Student: The target is a VOC domain-containing protein from Actinomycetes: MAAMTLALGMITVDALAPAPLATWWADQLGGRIVEENDGYFVVVAVGEGTPLFAFQQVEDPTPGKNRIHLDLTTDDLESEVERLVAAGATKIADREMPGFAWVTLADPDGNQFCVSARHEAEATS

The starting antibody Fv, numbered sequentially along each chain, is: VH: EVQLVQSGAEVKKPGSSVKVSCKASGYDFEYSGVSWVRQAPGQGLEWMGEINPLYGTIYYAQKFQGRVTITADESTSTAYMELSSLRSEDTAVYYCARVSIVLKAIRYWGQGTLVTVSS VL: NFMLTQPHSVSESPGKTVTISCTRSSGSIKDGHVQWYQQRPGSAPTTVIYRDKRRHSGVPDRFSGSIDSSSNSASLTISGLKTEDEADYYCQSRDSSTGHAVFGGGTKLTVL

A model of the two together, with the target as the first chain:
């Protein structure tokens, strides 16, 4: 049943070349490309309950640090970061605060995103 | 390769119904819309309606409202269009077509199904 | 709803350039993206242009689409005309208020 308020249906990233970036993200998220549109507007489906992730061709993407950061979770942070770097991400920084750690990376186009462990509980308190 | 393969030609009597199938392959069926367009002999393209399985929306052209039913079966990747209370002027080739959900563009067309309505 | 008006027919010699117009009767042509379809006799339509100016995969770059806000119209331009370009051409847009698709009446292109 659809809500009467806003729902987050799609996150769209501007890119000079959407197809390779979309393929990269589909690989990392275990998603699949569901629309290619000759590379002009590429849509990735990740899974039920997750917004679509899309990549739109633009001639002049906004320069500088992206204003919207994706915050992603994984079961094994150290292992996943190693895999992402091997897959073409750039590690930007390790971050932490008491009881919580995350890693900031950039995708192949330089868009920054963060990854943290899904289960940050260190031990029973 | 995107393909839309439609059911075979039909000959129908006035007052009956026809149901045309459109089997899709080469793409994720649930993430695209299907539009239905007909073409009477010697005439142009006439839009009938459209289903978008992802959003659960169905559109019908006002001309066909009440006579046309459009459905989709995701398990078989097949869309259907049923037109009831057939008249001789419903004689046409009926096309299904894949529609981009983000661009709303009709992009890939089926081969067409001739429906002849005669007594 | 609005109408999309196309010339009934156009003709031009091989190697030349032809432009097929598509004029929107009410509301702005910019309110809905325009697609162009080619239909040869006895065949299903095929997509030539989508989203105003994007060529469908496999369509030669001698086909181009454009929008002219001042005349409230879209155009399909075919340069370097070849005999295989002889076909009917349809423009199509959507009514943004209903989501319904609207087709132009079609243009028969003859290559003499």
């Amino acid at each position: 049943m659809a809500a009467m308020t806003l729902a987050l249906g799609m996150i769209t990233v501007d890119a000079l070349a959407p197809a390779p970036l979309a393929t990269w993200w589909a690989d990392q998220l275990g998603g699949r490309i569901v629309e290619e549109n000759d590379g002009y507007f590429v849509v990735v489906a990740v899974g039920e309950g997750t917004p679509l992730f899309a990549f739109q061709q633009v001639e002049d993407p906004t320069p500088g640090k992206n204003r919207i950061h994706l915050d992603l979770t994984t079961d094994d942070l150290e292992s996943e970061v190693e895999r992402l770097v091997a897959a073409g991400a750039t590690k930007i920084a390790d971050r932490e605060m008491p009881g919580f750690a995350w890693v900031t990376l950039a995708d192949p186009d330089g868009n920054q995103f963060c990854v943290s462990a899904r289960h940050e509980a260190e031990a029973t308190s | 390769e995107v393909q839309l393969v439609q059911s075979g030609a039909e000959v129908k009597k006035p007052g009956s119904s026809v149901k045309v199938s459109c089997k899709a392959s080469g793409y994720d069926f649930e993430y695209s819309g299907v539009s239905w367009v007909r073409q009477a002999p010697g005439q142009g393209l006439e839009w009938m309606g459209e289903i978008n399985p992802l959003y659960g929306t169905i559109y019908y052209a006002q001309k066909f409202q009440g006579r046309v039913t459009i459905t989709a079966d995701e398990s078989t990747s097949t869309a259907y269009m049923e037109l009831s209370s057939l008249r001789s002027e419903d004689t046409a080739v009926y096309y299904c077509a894949r529609v981009s959900i983000v661009l709303k563009a009709i992009r890939y067309w089926g081969q067409g199904t001739l429906v002849t309505v005669s007594s | 709803n609005f109408m999309l008006t196309q010339p009934h027919s156009v003709s031009e010699s091989p190697g030349k350039t032809v432009t097929i117009s598509c004029t929107r009767s009410s509301g702005s042509i910019k309110d809905g993206h325009v697609q162009w379809y080619q239909q040869r006799p006895g065949s299903a339509p095929t997509t030539v242009i989508y989203r105003d100016k994007r060529r469908h995969s496999g369509v030669p770059d001698r086909f181009s689409g454009s929008i002219d806000s001042s005349s409230n119209s879209a155009s399909l331009t075919i340069s370097g005309l070849k005999t295989e370009d002889e076909a009917d051409y349809y423009c199509q847009s959507r009514d943004s208020s209903t989501g319904h698709a609207v087709f132009g009446g079609g243009t028969k292109l003859t290559v003499l």

Tutor: All structures and outcomes here are computed predictions, with no laboratory measurement behind them.

Student: How does VH Leu103Ser with VL Arg55Lys affect recognition? Leu103 rests against target Asn37 and Phe41, while Arg55 grazes target Asp38.

Tutor: Predicted recognition suffers. Ser103 makes no lasting contact, though Lys55 still grazes Asp38 and VL Tyr50 picks up target Tyr40. Lost leucine packing is the likelier cause.

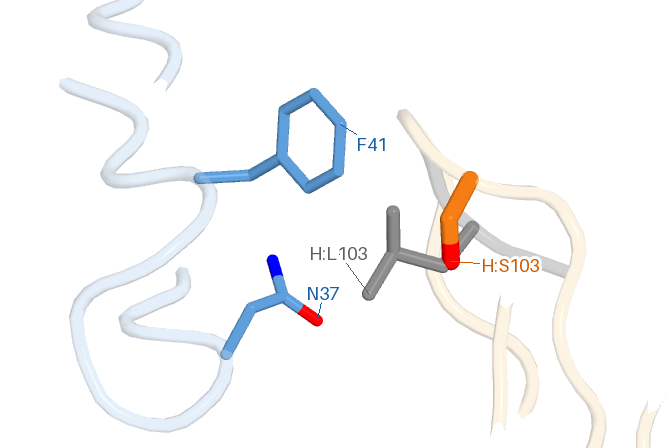
VH Leu103Ser near target Asn37 and Phe41, with the old side chain gray, the new orange and target residues blue. The close-ups each come from a single predicted structure, whose polar contacts are dashed; only those that persist from model to model count as bonds in the text.

Student: VH Leu54 brushes target Leu52. Does Leu54Val bind more tightly than the incumbent?

Tutor: No, predicted binding is essentially unchanged. Valine loses that apparently dispensable contact, and the starting design stays.

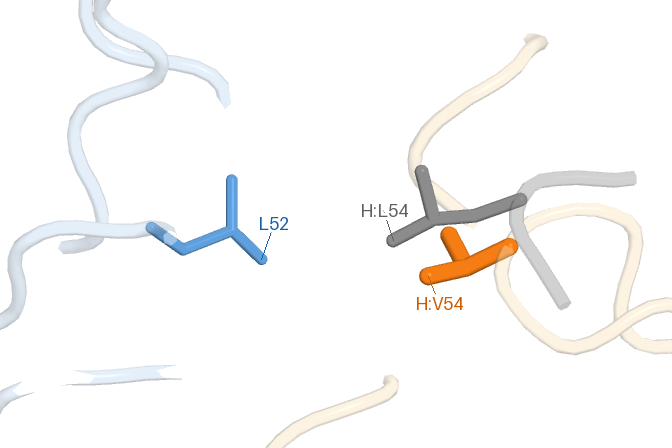
VH Leu54Val near target Leu52.

Student: VH Val34 has no stable target contact. Would Val34His be expected to raise or lower binding?

Tutor: Raise it, most likely, and this becomes the incumbent. Histidine has no stable contact either, so the contacts leave the gain unexplained.

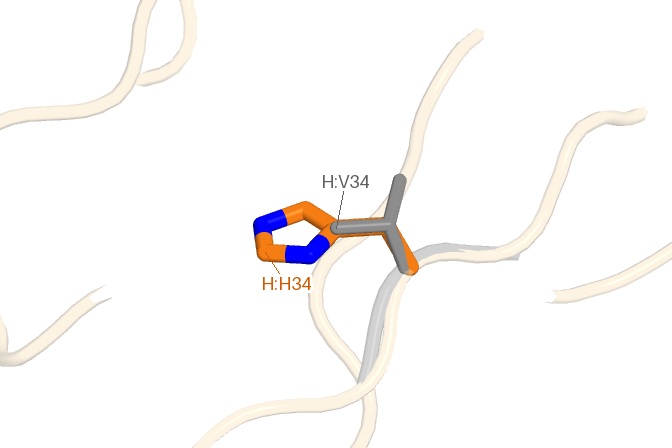
VH Val34His, with no target residue close enough to draw.

Student: Is VH Asp28Gly/Glu30Tyr an upgrade or a downgrade? Both acids form salt bridges with target Arg32, and Asp28 also lies against target Val34.

Tutor: A predicted downgrade. Gly28 only skims Arg32, and Tyr30 holds no contact. Removing the negative partners of that positive side chain probably explains it.

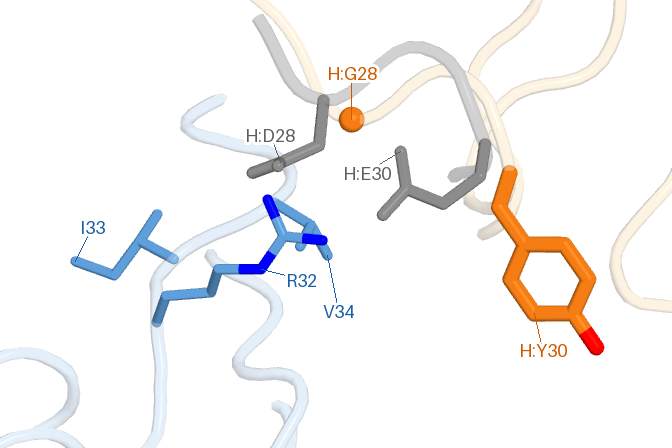
VH Asp28Gly/Glu30Tyr near target Arg32, Ile33 and Val34.

Student: Can VH Arg98Leu/Val102Tyr be regarded as beneficial? Arg98 hydrogen-bonds to the target's Val34 backbone, and Val102 nestles against target Met10, Phe41 and Val43.

Tutor: No, it is predicted to be highly detrimental. Leu98 loses the bond, although Tyr102 keeps valine's partners and adds target Leu52, and VH Leu103 reaches target Tyr40. The missing bond, crowding by tyrosine, or both could be responsible.

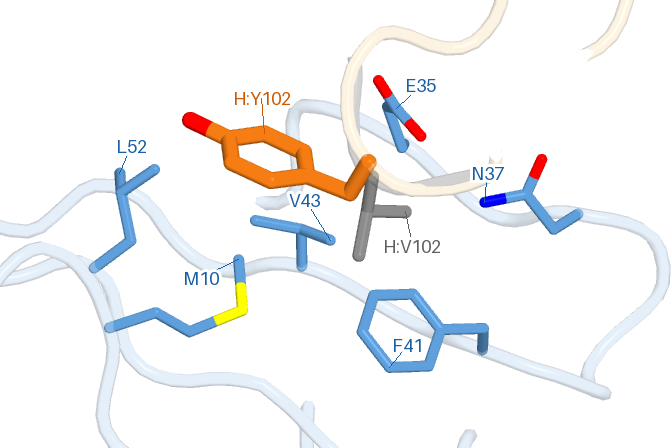
VH Val102Tyr near target Met10, Phe41, Val43 and Leu52.

Student: VL Lys30 has no regular partner on the target. Is Lys30Ser predicted to strengthen or weaken binding?

Tutor: Neither; predicted binding stays about the same, and the incumbent stands. Serine is equally unengaged, and a contact between VH Leu103 and target Tyr40 brings no evident benefit.

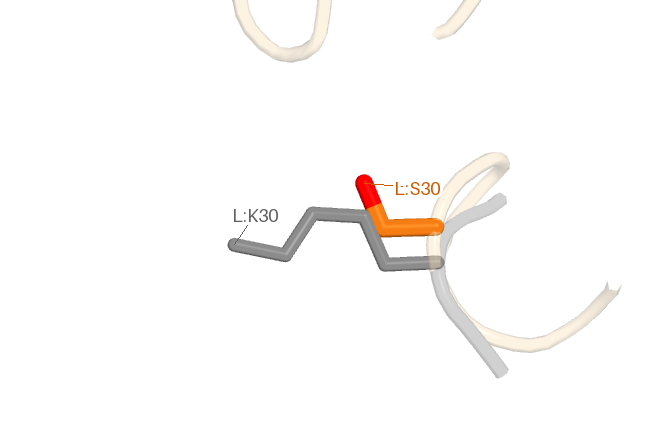
VL Lys30Ser, with no target residue in range.

Student: What does VH Lys104Leu do to recognition? This lysine also lacks a persistent target contact.

Tutor: Modelled recognition suffers. Leucine makes none either, so the contacts offer no explanation, though the CDR-H3 loop's shape might depend on this position.

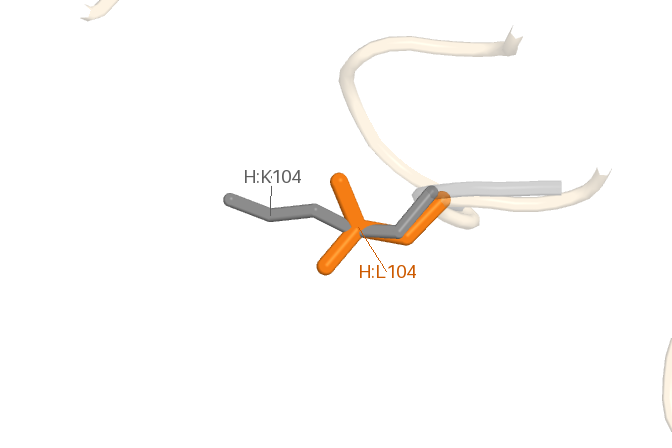
VH Lys104Leu, with no target residue near enough to show.

Student: Does VH Tyr31Lys/Ser100Asp bind more tightly? Tyr31 covers target Val34, Ala45 and Leu52, and Ser100 hydrogen-bonds to target Glu35.

Tutor: No; predicted binding is far weaker, and the binder cannot be placed reliably. Plausibly, lysine brings charge onto a hydrophobic patch while aspartate repels Glu35, but this trial cannot separate them.

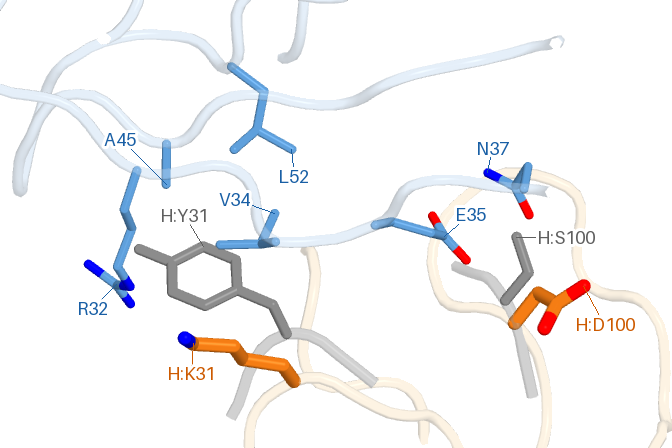
VH Tyr31Lys/Ser100Asp near target Val34, Glu35, Ala45 and Leu52.

Student: Would VH Asp28Leu/Tyr31Ala raise or lower binding? Asp28 pairs with target Arg32, and Tyr31 covers that same patch.

Tutor: It is expected to lower it. Leu28 still touches target Arg32 and Val34 but cannot form a salt bridge, and Ala31 reaches only Val34. Both charge and side-chain size may matter here.

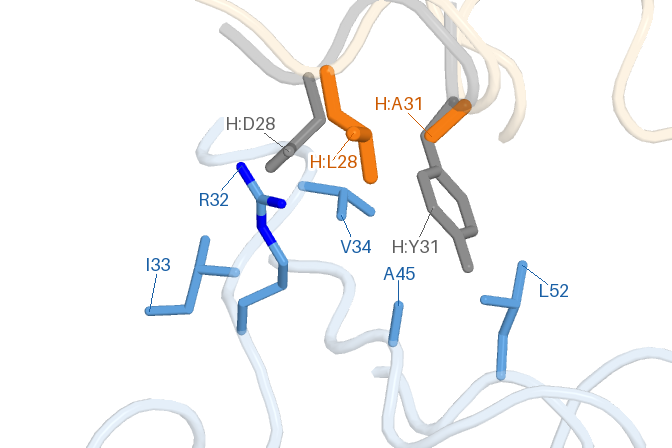
VH Asp28Leu/Tyr31Ala near target Arg32, Val34, Ala45 and Leu52.

Student: Is VH Ser100Asn/Leu103Asn an upgrade or a downgrade? Ser100 bonds to target Glu35, and Leu103 leans on target Asn37 and Phe41.

Tutor: A large predicted downgrade, leaving no trustworthy bound arrangement. Asparagine may be too bulky to replace serine and too polar to replace leucine against an aromatic ring.

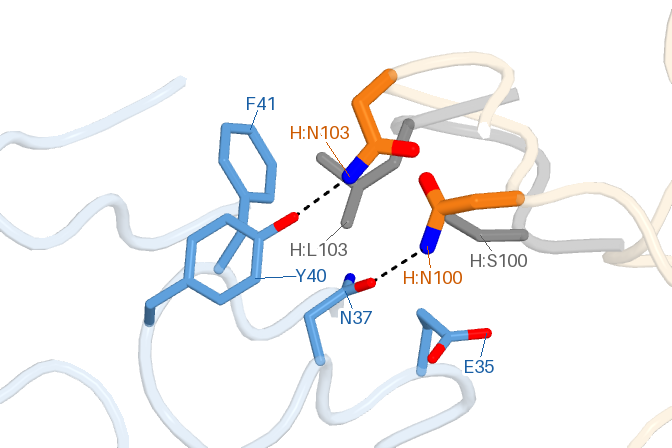
VH Ser100Asn/Leu103Asn near target Glu35, Asn37, Tyr40 and Phe41.

Student: Is VH Arg107Met with VL Gly99Leu beneficial? Arg107 hydrogen-bonds to target Asn37 and forms a salt bridge with target Asp38; Gly99 has no stable contact.

Tutor: Yes, it is predicted to be, and both substitutions join the incumbent. Met107 only grazes those residues and Leu99 stays unengaged. However, VL His56 now hydrogen-bonds to Asp38, while VH Leu103 and VL Tyr50 meet target Tyr40. This target loop may settle better against the binder, though neither substitution can be credited alone.

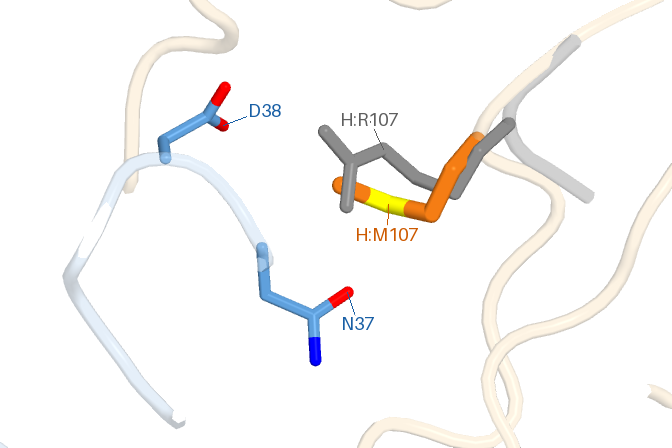
VH Arg107Met near target Asn37 and Asp38.

Student: Should VH Gly33Ala/Pro53Thr strengthen or weaken binding? Neither original residue consistently touches the target.

Tutor: It is predicted to strengthen it, so both are carried forward. The new residues also lack lasting contacts, but VH Ser100 gains a hydrogen bond to target Asn37, suggesting an indirect adjustment of the binding loops.

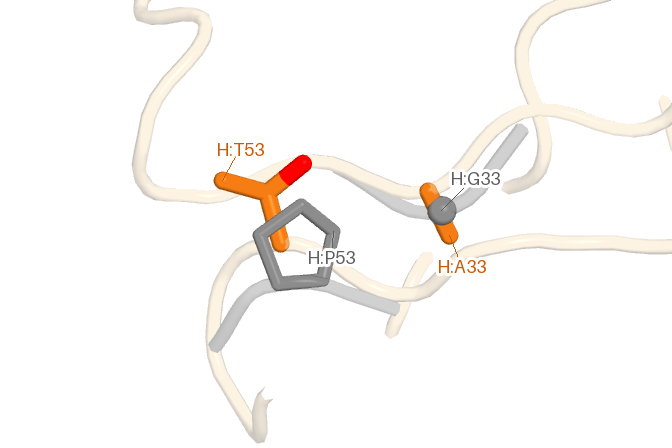
VH Gly33Ala/Pro53Thr, with no target residue close enough to draw.

Student: How does VH Met107His with VL Ser57Tyr affect recognition? Met107 brushes target Asn37 and Asp38, and Ser57 hydrogen-bonds to Asp38 through both backbone and side chain.

Tutor: Predicted recognition suffers. His107 bonds to Asn37, but Tyr57 keeps only the backbone bond, and VH Leu103 loses target Tyr40. Losing serine's well-placed hydroxyl may outweigh the new bond.

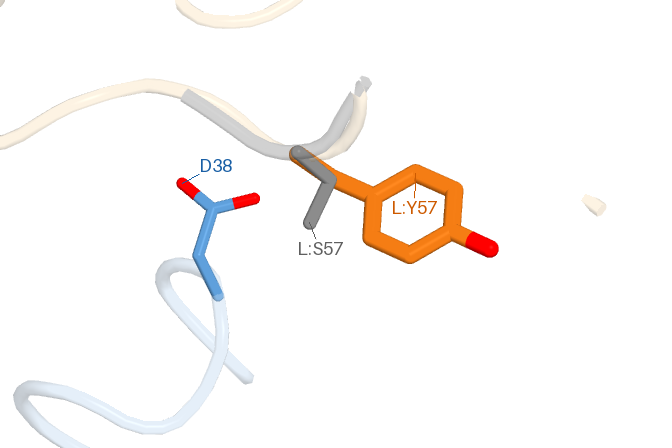
VL Ser57Tyr near target Asp38.

Student: Does VH Leu103Thr with VL Arg54Asn bind more tightly? In the incumbent, Leu103 contacts target Asn37, Tyr40 and Phe41, and Arg54 lies against Tyr40.

Tutor: No; computed binding is weaker. Thr103 retains only Phe41, and although Asn54 keeps Tyr40, VL Tyr50 loses it. Leucine's hydrophobic reach again seems useful, though it is never replaced alone.

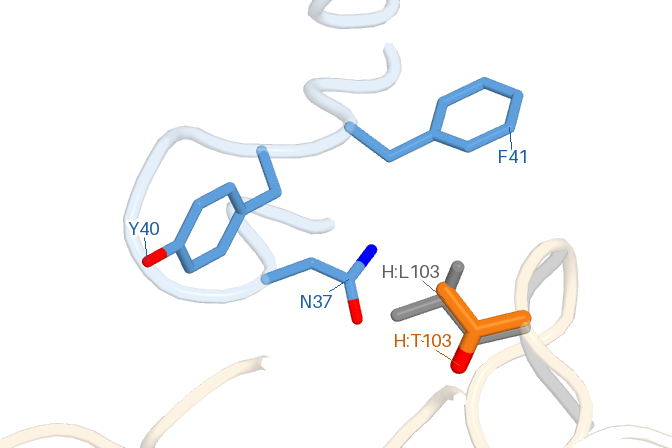
VH Leu103Thr near target Asn37, Tyr40 and Phe41.

Student: Would VH Tyr31Arg/Ile101His raise or lower binding? Tyr31 sits on target Val34, Ala45 and Leu52, and Ile101's backbone bonds to target Glu35.

Tutor: Lower it sharply, the prediction says. His101 preserves the backbone bond, but Arg31 loses Leu52 and lies close to target Arg32. Repulsion between the positive charges probably contributes.

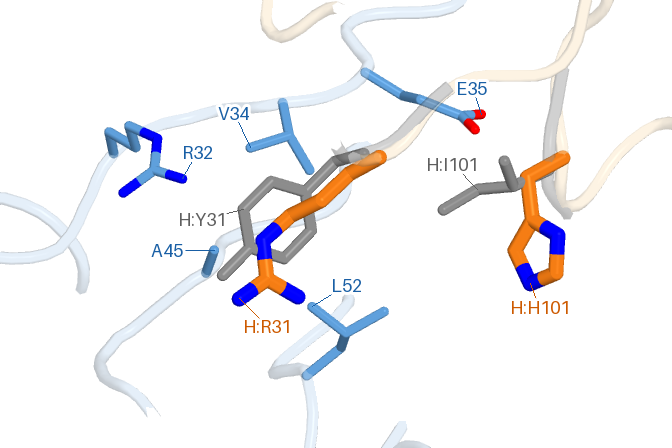
VH Tyr31Arg/Ile101His near target Arg32, Val34, Glu35, Ala45 and Leu52.

Student: VH Arg98 bonds to the backbone of target Val34. Is Arg98Tyr an upgrade or a downgrade?

Tutor: A predicted downgrade. Tyrosine merely skims target Val34 and Glu35. As a lone substitution, it gives cleaner evidence that arginine's hydrogen bond is useful.

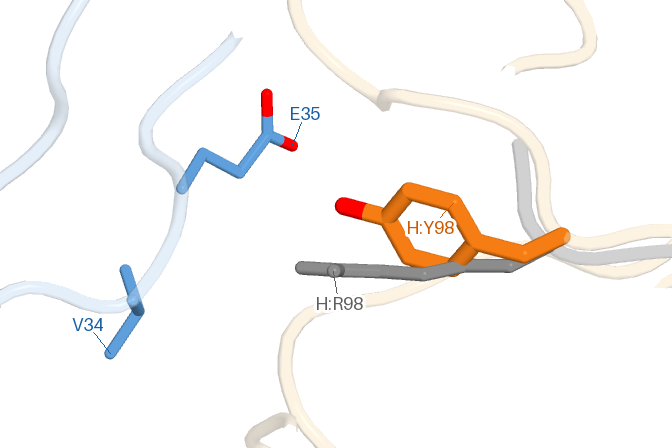
VH Arg98Tyr near target Val34 and Glu35.

Student: Can VH Ile101Tyr be considered beneficial? Ile101 engages target Glu35 through a backbone hydrogen bond.

Tutor: No, it is predicted to be detrimental. Tyrosine keeps that bond and adds packing against target Met10 and Leu52, so the contacts do not explain the loss. The larger ring might strain the loop.

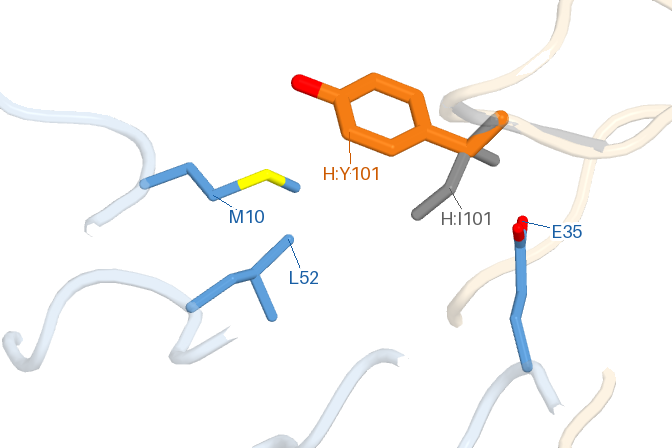
VH Ile101Tyr near target Met10, Glu35 and Leu52.

Student: Which design is best overall?

Tutor: The one carrying VH Gly33Ala/Val34His/Pro53Thr/Arg107Met and VL Gly99Leu. It is predicted to bind far better than the start, with a confidently modelled interface: VH: EVQLVQSGAEVKKPGSSVKVSCKASGYDFEYSAHSWVRQAPGQGLEWMGEINTLYGTIYYAQKFQGRVTITADESTSTAYMELSSLRSEDTAVYYCARVSIVLKAIMYWGQGTLVTVSS VL: NFMLTQPHSVSESPGKTVTISCTRSSGSIKDGHVQWYQQRPGSAPTTVIYRDKRRHSGVPDRFSGSIDSSSNSASLTISGLKTEDEADYYCQSRDSSTLHAVFGGGTKLTVL

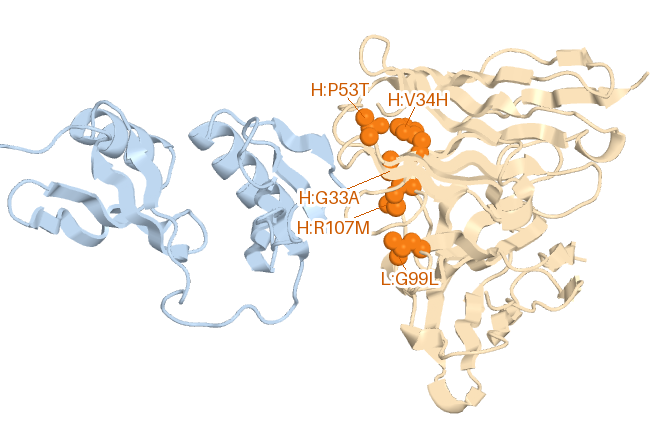
The final complex, with the target pale blue, the binder pale orange and side chains that differ from the start as orange spheres.

Student: What does this target want from a binder?

Tutor: Along the target's strands, the predictions favor acids at VH 28 and 30 facing Arg32, tyrosine at VH 31 over Val34, Ala45 and Leu52, and a compact hydrophobic valine at VH 102 against Met10, Phe41 and Val43. Hydrogen bonds to target Val34 and Glu35 come from VH Arg98, the small Ser100 and the Ile101 backbone.

Around the target's Asn37 to Phe41 stretch, they favor packing from VH Leu103, VL Tyr50 and VL Arg54, with VL Tyr50, His56 and Ser57 hydrogen-bonding to target Asp38. Many of these preferences rest on paired substitutions.

They disfavor positive charge at VH 31, polar replacements for VH Leu103, tyrosine at VH 98 or 101, and leucine at VH 104. Extra contacts alone are a poor guide: the predicted gains preserve this core and mostly alter positions that make little direct contact.